Side-chain swaps in a nanobody against a bacterial helix-turn-helix protein

The target is a bacterial protein with a cro/C1-type helix-turn-helix domain. Its site combines an extended N-terminal strand, small and nonpolar side chains on neighbouring helices, and a more polar loop.

Target sequence: MIEIERGSGNVYADLGMPDAEEMRVKAQLAAKIAEIIKTRKWTQQHAARLLGMTQPKLSNMLRGQFRGVSEAKMLDCLAKLGRDVQIVVGPDRHTEAEGHIEVVFAA

Starting nanobody: QVQLQESGGGLVQPGGSLRLSCAASGSISSFFAVGWYRQAPGKQRELVAAIIGGPDKRYADSVKGRFTISRDNAKNTVYLQMNSLKPEDTAVYYCTAWPPLEGLLYWGQGTQVTVSS

The predicted pose of the binder on its target:
């Protein structure tokens, strides 16, 4: 019987990468950008022109090679794709030393 | 649904070699990471090797220099070449994949590797 189970939620952390949380955020942003482009049925060449990047750089980003792409650039990409982006800082946790950054996508 | 099927495990003497294969039902180029974990009896699962994004490969220190991960996108298959095997490498080896946007890992059924005199 094949079992599907919830992992750690962050493969980059499982790999011991020092920037694992940053990479998780970038992965979520890149995946949403890819979803929007696919839903609109755009070529990657057309999307790259709109987003202000070369087609090879866009292709690499959409395949998981996004370490060299800033979060700010990815947010800009989402804005250029017509999505309003809100940054919400939550309340004081009171019980933990450090908060976490996560990405939430509205329906 | 994503299904992962491992093959290539078996019994081998110390110093020997095995090549594990993992056939995927979905395109492996669309996952942000694919890799291999192992679990020895009485121990927690541990990372062995992974391909992250395109060319980035990572190895556990205990296997670096002896194991090589690779993929063949045309065959939709991930490989683990295991050389200079030691008894400490005895474990069930699992193929894993991490798709975008999901907190779930997909696991294969596992393949037993036993290194014994």
């Amino acid at each position: 019987m094949i079992e599907i189970e919830r992992g750690s939620g962050n493969v980059y952390a499982d790999l011991g990468m020092p920037d694992a949380e940053e990479m998780r955020v970038k992965a979520q942003l890149a995946a949403k950008i890819a979803e929007i482009i696919k839903t609109r049925k755009w070529t990657q060449q057309h999307a790259a022109r709109l987003l202000g990047m070369t087609q090879p750089k866009l292709s690499n980003m959409l395949r998981g090679q996004f370490r060299g792409v800033s979060e700010a650039k990815m947010l800009d990409c989402l804005a250029k794709l017509g999505r309003d982006v809100q940054i919400v800082v939550g309340p004081d946790r009171h019980t933990e030393a450090e908060g976490h950054i996560e990405v939430v996508f509205a329906a | 649904q994503v299904q992962l099927q491992e093959s290539g495990g078996g019994l081998v003497q110390p110093g020997g070699s095995l090549r594990l294969s993992c056939a995927a039902s979905g395109s492996i180029s669309s996952f942000f990471a694919v890799g291999w974990y192992r679990q020895a009896p009485g121990k927690q699962r541990e990372l062995v090797a992974a391909i992250i994004g395109g060319p980035d490969k990572r190895y556990a220190d205990s296997v670096k220099g002896r194991f090589t991960i690779s993929r063949d996108n045309a065959k939709n298959t991930v490989y683990l070449q295991m050389n200079s095997l030691k008894p400490e490498d005895t474990a069930v080896y699992y193929c894993t994949a991490w798709p975008p946007l999901e907190g779930l890992l997909y696991w294969g059924q596992g393949t037993q590797v036993t290194v014994s005199s």

Numbering is sequential along each chain and follows no antibody scheme. All structures and binding effects here are model predictions, and experiments might show something different. Each variant is made from the working design, meaning the best so far, and is compared with it.

1. Is the binder predicted to attach to the target better after A33I/P55D? Result: Yes, it attaches better in the model. Ala33 in CDR1 only grazes the target's Val11, whereas isoleucine reaches both Val11 and Tyr12. In CDR2, Pro55 rests against the target's Gln65, which the aspartate merely brushes. The binder's Trp98 also gains the target's Ala27, and its Leu101 gains Lys32. A larger nonpolar side chain plausibly fills spare room at position 33, but the swaps arrive together, so neither can take the credit. Both enter the working design.

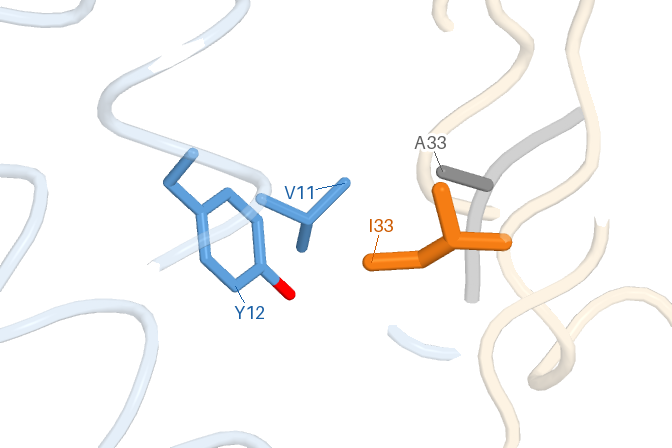
The A33I swap beside target Val11 and Tyr12, with the old side chain gray, the new one orange and target residues blue. Here and below, any dashes link polar atoms that lie close in one sampled model; the text counts only contacts that most of the models share.

2. Is the I52V/Y106I variant a weaker or stronger predicted partner for the target? Result: Apparently neither. Ile52 in CDR2 lies against the target's Tyr12 and Leu15, while valine, one carbon shorter, only skims these and Met17. In CDR3, Tyr106 meets the target's Ile4, but isoleucine finds no lasting partner. The binder's Leu105 gains the target's Val11, which may offset the losses. The working design stays as it is.

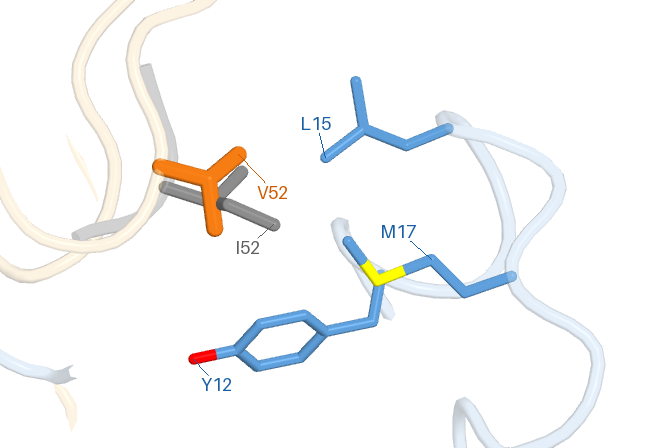
The I52V swap with target Tyr12, Leu15 and Met17.

3. Does the W98Y variant lose or gain predicted affinity relative to the working design? Result: It gains affinity in the model. Trp98 in CDR3 sits against the target's Val11 and Ala27, and tyrosine keeps both while adding Tyr12. The smaller aromatic ring may fit more comfortably between these helical residues. The gain comes even though the binder's Leu101 loses the target's Ala31, Lys32 and Glu35, so more contacts need not mean a better design. Tyr98 is carried forward.

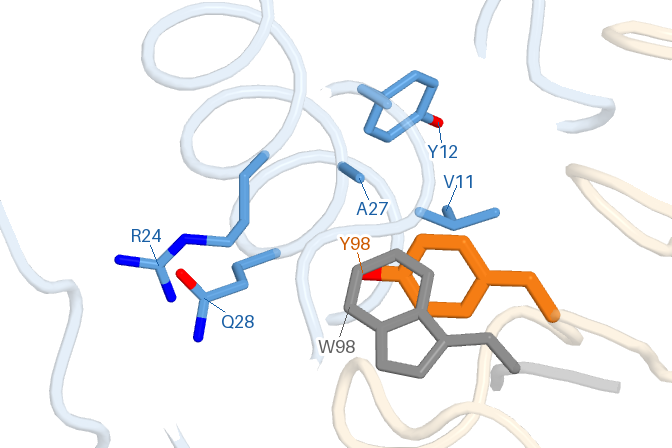
The W98Y swap among target Val11, Tyr12, Arg24, Ala27 and Gln28.

4. Is G53R expected to disrupt the binder's association with the target? Result: Yes, predicted association is severely disrupted. Gly53 in CDR2 uses its backbone to hydrogen-bond with the target's Arg63 and Gln65. With arginine here, the model cannot place the binder reliably, so there are no new contacts to interpret. Glycine allows close approach and unusual backbone angles, and a long side chain may spoil either; positive charge near the target's Arg63 could add to the trouble. Gly53 stays.

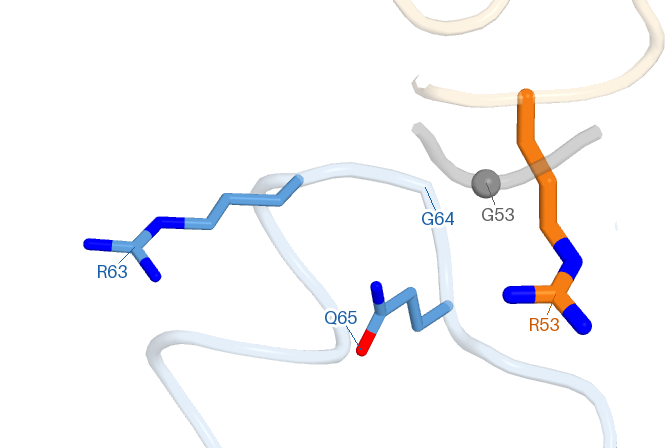
The G53R swap beside target Arg63, Gly64 and Gln65.

5. Is the S29Q/F32M variant predicted to bind less well than the working design? Result: Yes, far less well in the model. Both swaps are in CDR1. Ser29 has a glancing contact with the target's Arg63, which glutamine loses. Phe32 nestles among the target's Ala27, Ala30, Ala31, Arg63, Gly64 and Phe66, and methionine retains all but Arg63. The binder repositions, its Leu47 leaving the target's Asp14 and its Tyr98 leaving Ala27. A flexible chain may fill this hollow less well than a flat ring, though the contacts hardly explain so large a drop, and neither swap is isolated. Both are discarded.

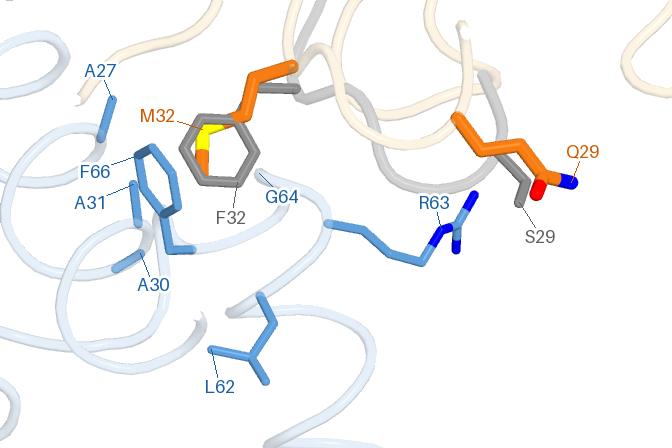
The F32M and S29Q swaps with target Ala27, Ala30, Ala31, Arg63, Gly64 and Phe66.

6. Does the modelled binder attach better after L104F? Result: No, it is predicted to attach less well. Leu104 in CDR3 leans on Glu3 in the target's N-terminal strand, whereas phenylalanine makes no persistent contact. The binder's Tyr98 also loses the target's Tyr12. The rigid ring may be unable to follow the strand as leucine does, unsettling the rest of the loop. Leu104 is retained.

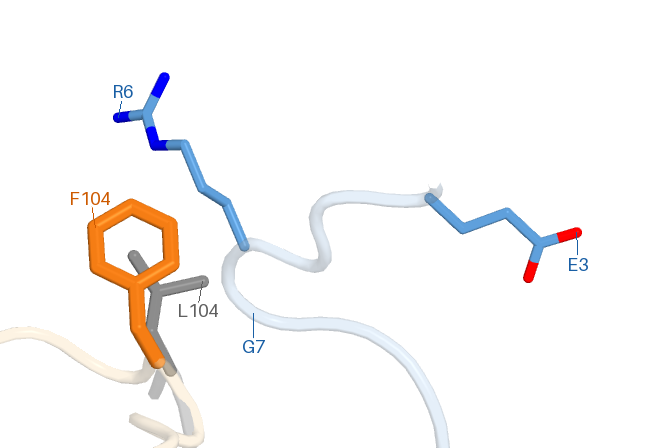
The L104F swap near target Glu3, Arg6 and Gly7.

7. Does F32V make the binder a weaker or stronger partner in the model? Result: Weaker, it appears. Valine keeps none of the contacts that Phe32 makes in the hollow around the target's Ala27, Ala31 and Phe66. The binder settles differently, and its Phe31 now meets the target's Ala30, Ala31 and Ala34. Meanwhile, binder residues Tyr37, Gly53 and Tyr98 lose their links to Asp14, Gln65 and Tyr12, respectively. This lone swap suggests that position 32 needs enough bulk to seat the binder, and that the neighbouring ring is an incomplete substitute. Phe32 stays.

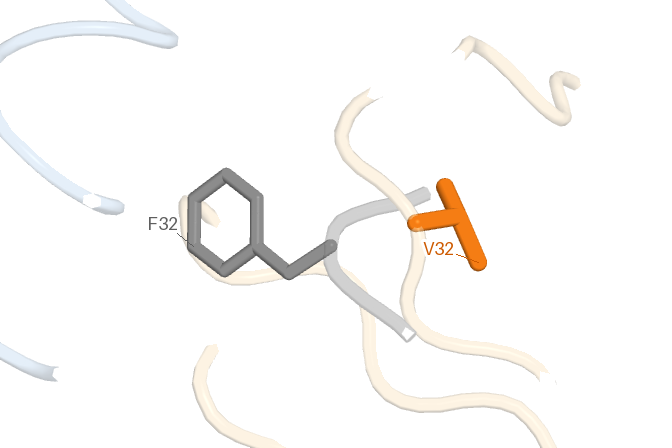
The F32V swap, with the old binder laid onto the new pose and no target residue near enough to draw.

8. Is predicted affinity lost or gained with S30Y/F32H? Result: The variant loses a great deal of computed affinity. Ser30 in CDR1 just reaches the target's Leu62, while tyrosine lies against Arg63. Histidine holds none of Phe32's contacts, and the binder moves. Its Ile52, Pro100 and Leu101 pick up the target's Tyr12, Ala27 and Ala31, but its Tyr37, Gly53 and Tyr98 lose Asp14, Gln65 and Ala27. A polar ring probably suits the largely nonpolar hollow poorly, although Tyr30 may share the blame. Neither swap is kept.

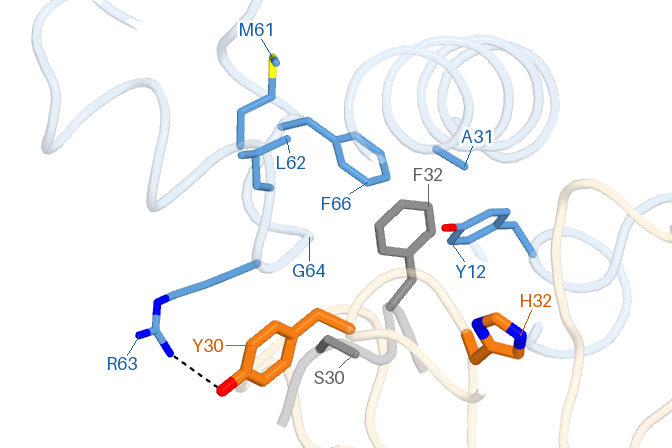
The F32H and S30Y swaps with target Ala31, Leu62, Arg63, Gly64 and Phe66.

9. Does G103D disrupt the predicted association? Result: No, association is promoted in the model. Gly103 in CDR3 has no regular partner, but aspartate forms a salt bridge with the target's Arg24 and rests against Gln28. Elsewhere, the binder's Gln3 gains the target's Ile2, Phe32 gains Leu62, and the backbone hydrogen bond to Gln65 passes from Gly53 to Ile52. The binder's Leu47 loses Asp14 and its Tyr98 loses Tyr12. Pairing a short acidic side chain with the arginine is the likeliest source of the gain. Asp103 joins the working design.

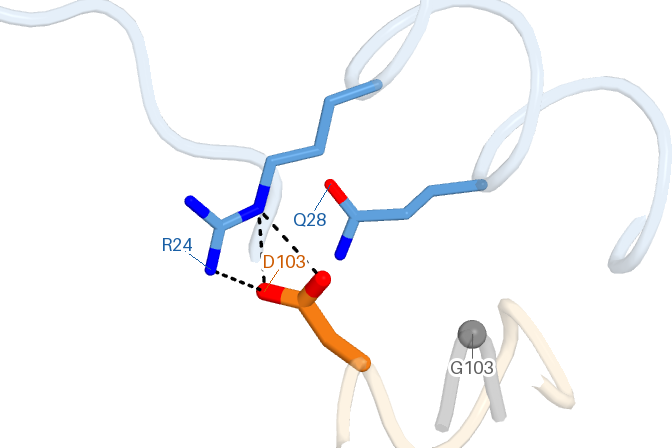
The G103D swap facing target Arg24 and Gln28.

10. Is the G53Q/G54E variant expected to bind less well than the working design? Result: Yes, less well, by prediction. Gln53 touches the target's Gly64 and Gln65, in place of the backbone hydrogen bond from Gly53 to Arg63. Glu54, like the glycine before it, only brushes Arg63 despite its opposite charge. The binder also loses Phe32's contact with Leu62, Ile52's hydrogen bond to Gln65, and a salt bridge from Asp55 to Arg63. Added side chains seem to disturb the close fit of CDR2, though their effects cannot be separated. Both glycines remain.

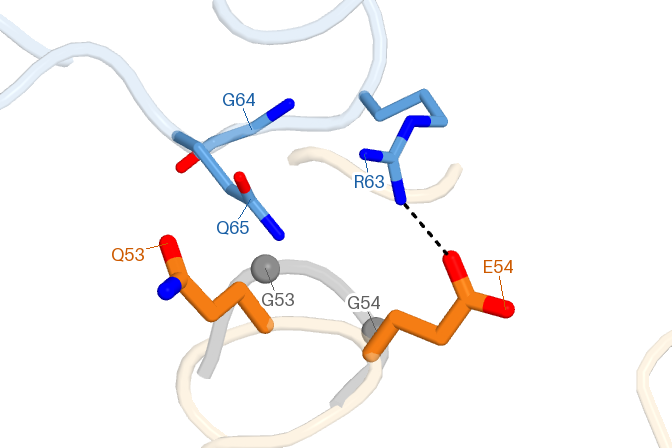
The G53Q and G54E swaps beside target Arg63, Gly64 and Gln65.

11. After G53N/D103Y, is the binder predicted to attach better? Result: No, it attaches much less well in the model. Asn53 trades the backbone bond to the target's Arg63 for a hydrogen bond to Tyr12 and contact with Phe66. Tyr103 lies against the target's Arg24, Gln28 and Glu102, and hydrogen-bonds to Gln28 and the backbone of the target's Val103, but cannot form a salt bridge. The binder's Phe32 loses Ala27, Ala30 and Ala31, while its Phe31 takes up Ala30, Ala31 and Ala34. The new contacts apparently cannot repay the lost charge pair and the disturbance at Phe32. Either swap could be responsible, and both are dropped.

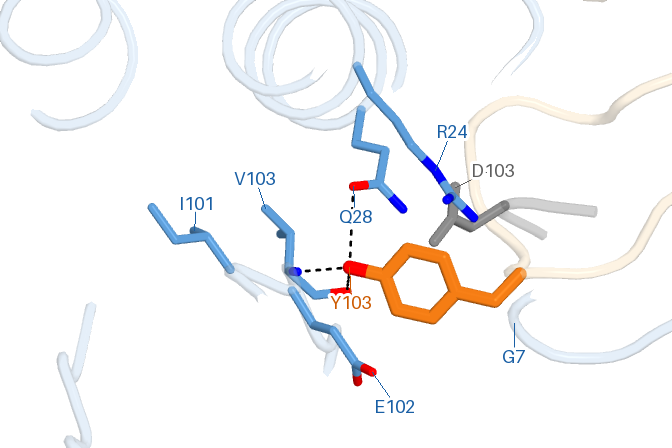
The D103Y swap with target Arg24, Gln28, Glu102 and Val103.

12. With I52V alone, is the binder a weaker or stronger predicted partner? Result: Apparently neither. Ile52 now touches the target's Leu15 and bonds to Gln65 through its backbone. Valine keeps Leu15 and adds Met17, while the binder's Gly53 takes over the bond to Gln65. As in variant 2, this nonpolar patch seems to accept either branched side chain. The working design keeps Ile52.

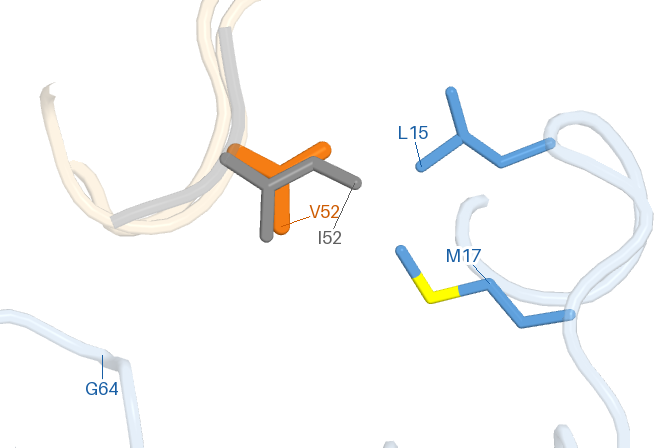
The I52V swap with target Leu15, Met17 and Gly64.

13. Does the D103Q/L104Y variant lose or gain affinity in the model? Result: It loses predicted affinity heavily. Neutral Gln103 gives up the salt bridge to the target's Arg24 and the contact with Gln28, meeting the target's Phe105 instead. Tyr104 rests on the target's Arg6, as Leu104 does in the working design. The bond to Gln65 moves from the binder's Ile52 to Gly53, its Gln3 leaves Ile2, and its Asp55 loses the salt bridge to Arg63. The outcome fits both a need for charge at 103 and the setback with a ring at 104 in variant 6. Neither swap is adopted.

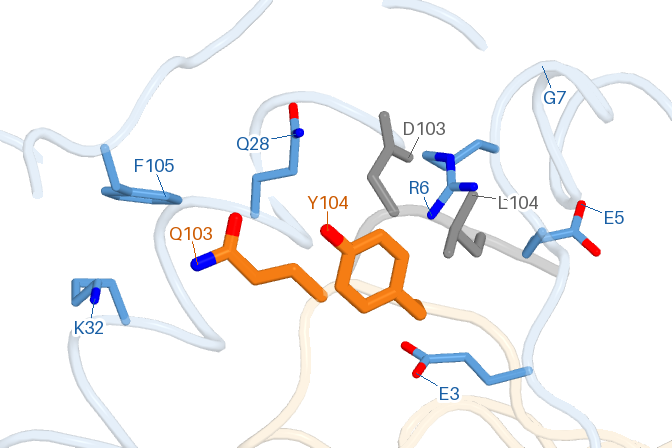
The L104Y and D103Q swaps with target Glu3, Arg6, Gln28, Lys32 and Phe105.

14. Is S30D predicted to disrupt association? Result: No, modelled association is essentially unaffected. Neither serine nor aspartate at this CDR1 position stays in touch with the target. An added charge presumably matters little when it has no partner. Ser30 remains.

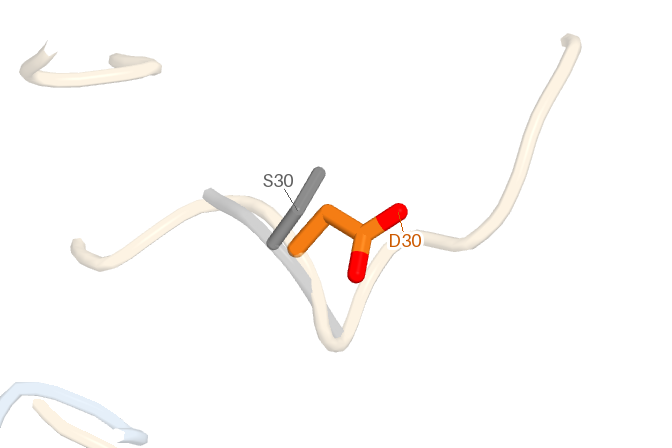
The S30D swap, with no target residue close enough to show.

15. Does the D56V variant bind less well in the model than the working design? Result: Yes, predicted binding is weaker. Asp56 in CDR2 forms a salt bridge with the target's Arg67, whereas valine has no stable contact. The backbone hydrogen bonds from the binder's Ile52 to Gln65 and from Gly53 to Arg63 also disappear. The charge pair may therefore help hold CDR2 against this basic loop. Asp56 is retained.

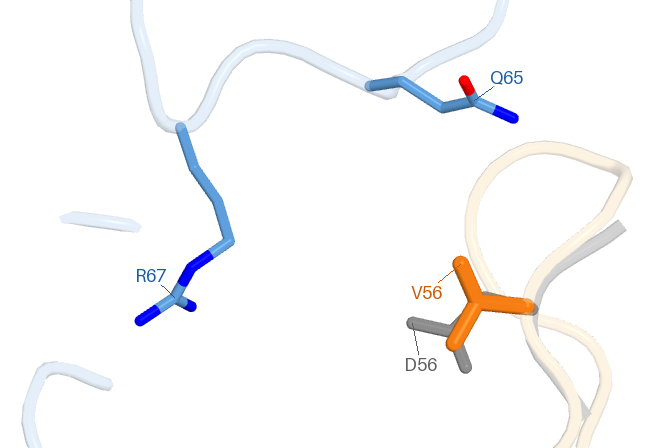
The D56V swap near target Gln65 and Arg67.

16. Is the binder expected to attach better after P99D/P100A? Result: Yes, predicted attachment improves. Position 99 in CDR3 has no consistent target contact as either proline or aspartate. Pro100 touches the target's Ala27, Gln28 and Ala31, while alanine keeps only Ala27. These contacts do not explain the gain. Removing the adjacent prolines may let the loop adopt a more suitable shape, but neither swap is examined alone. Both are carried forward.

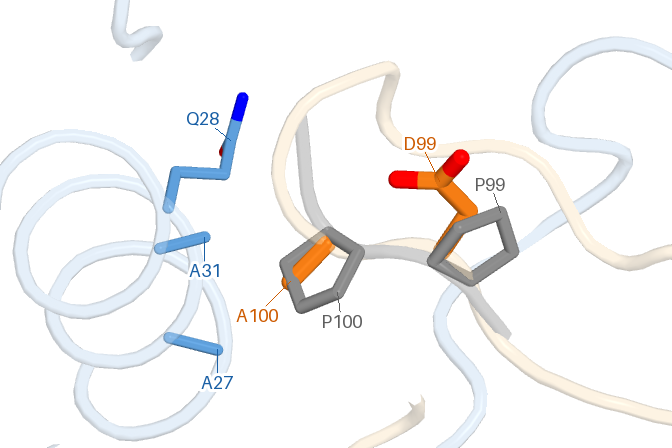
The P100A and P99D swaps with target Ala27, Gln28 and Ala31.

The best design overall is variant 16, which carries A33I/P55D/W98Y/P99D/P100A/G103D. It is predicted to bind far better than the starting nanobody, and its interface is modelled with confidence.

Final nanobody: QVQLQESGGGLVQPGGSLRLSCAASGSISSFFIVGWYRQAPGKQRELVAAIIGGDDKRYADSVKGRFTISRDNAKNTVYLQMNSLKPEDTAVYYCTAYDALEDLLYWGQGTQVTVSS

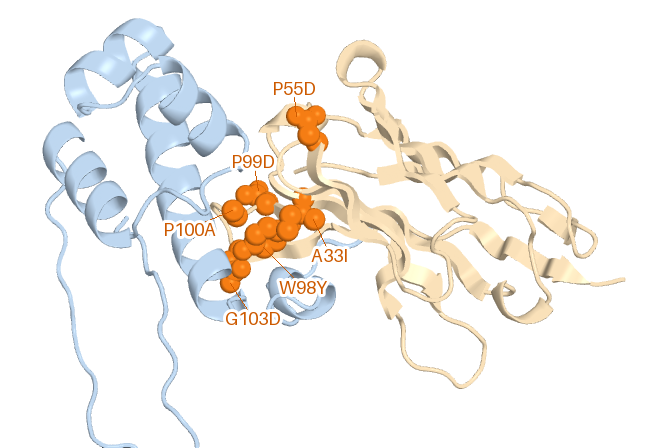
The final complex, with the target pale blue, the binder pale orange and side chains that differ from the start as orange spheres.

The predictions favor a nonpolar core against this target. The binder's Phe32 fills the hollow around the target's Ala27, Ala30, Ala31 and Phe66, while Ile33 and Tyr98 cover Val11 and Tyr12. Leu47 and either isoleucine or valine at 52 meet the target's Leu15. Around this core, the binder's Tyr37 hydrogen-bonds to Asp14, Leu101 lies along the helix bearing Ala31, and Leu104, Tyr106 and Gln109 follow the target's N-terminal strand.

They also favor acidic side chains that face arginines: Asp103 opposite the target's Arg24, and Asp56 near Arg67, although that second bridge is not among the final model's contacts. Glycine is preferred at binder position 53, and CDR3 fares better with Asp99 and Ala100 than with the proline pair. On this evidence, avoid smaller or polar replacements for Phe32, bulk at 53, aromatic rings at 104, and loss of the negative charge at 56 or 103.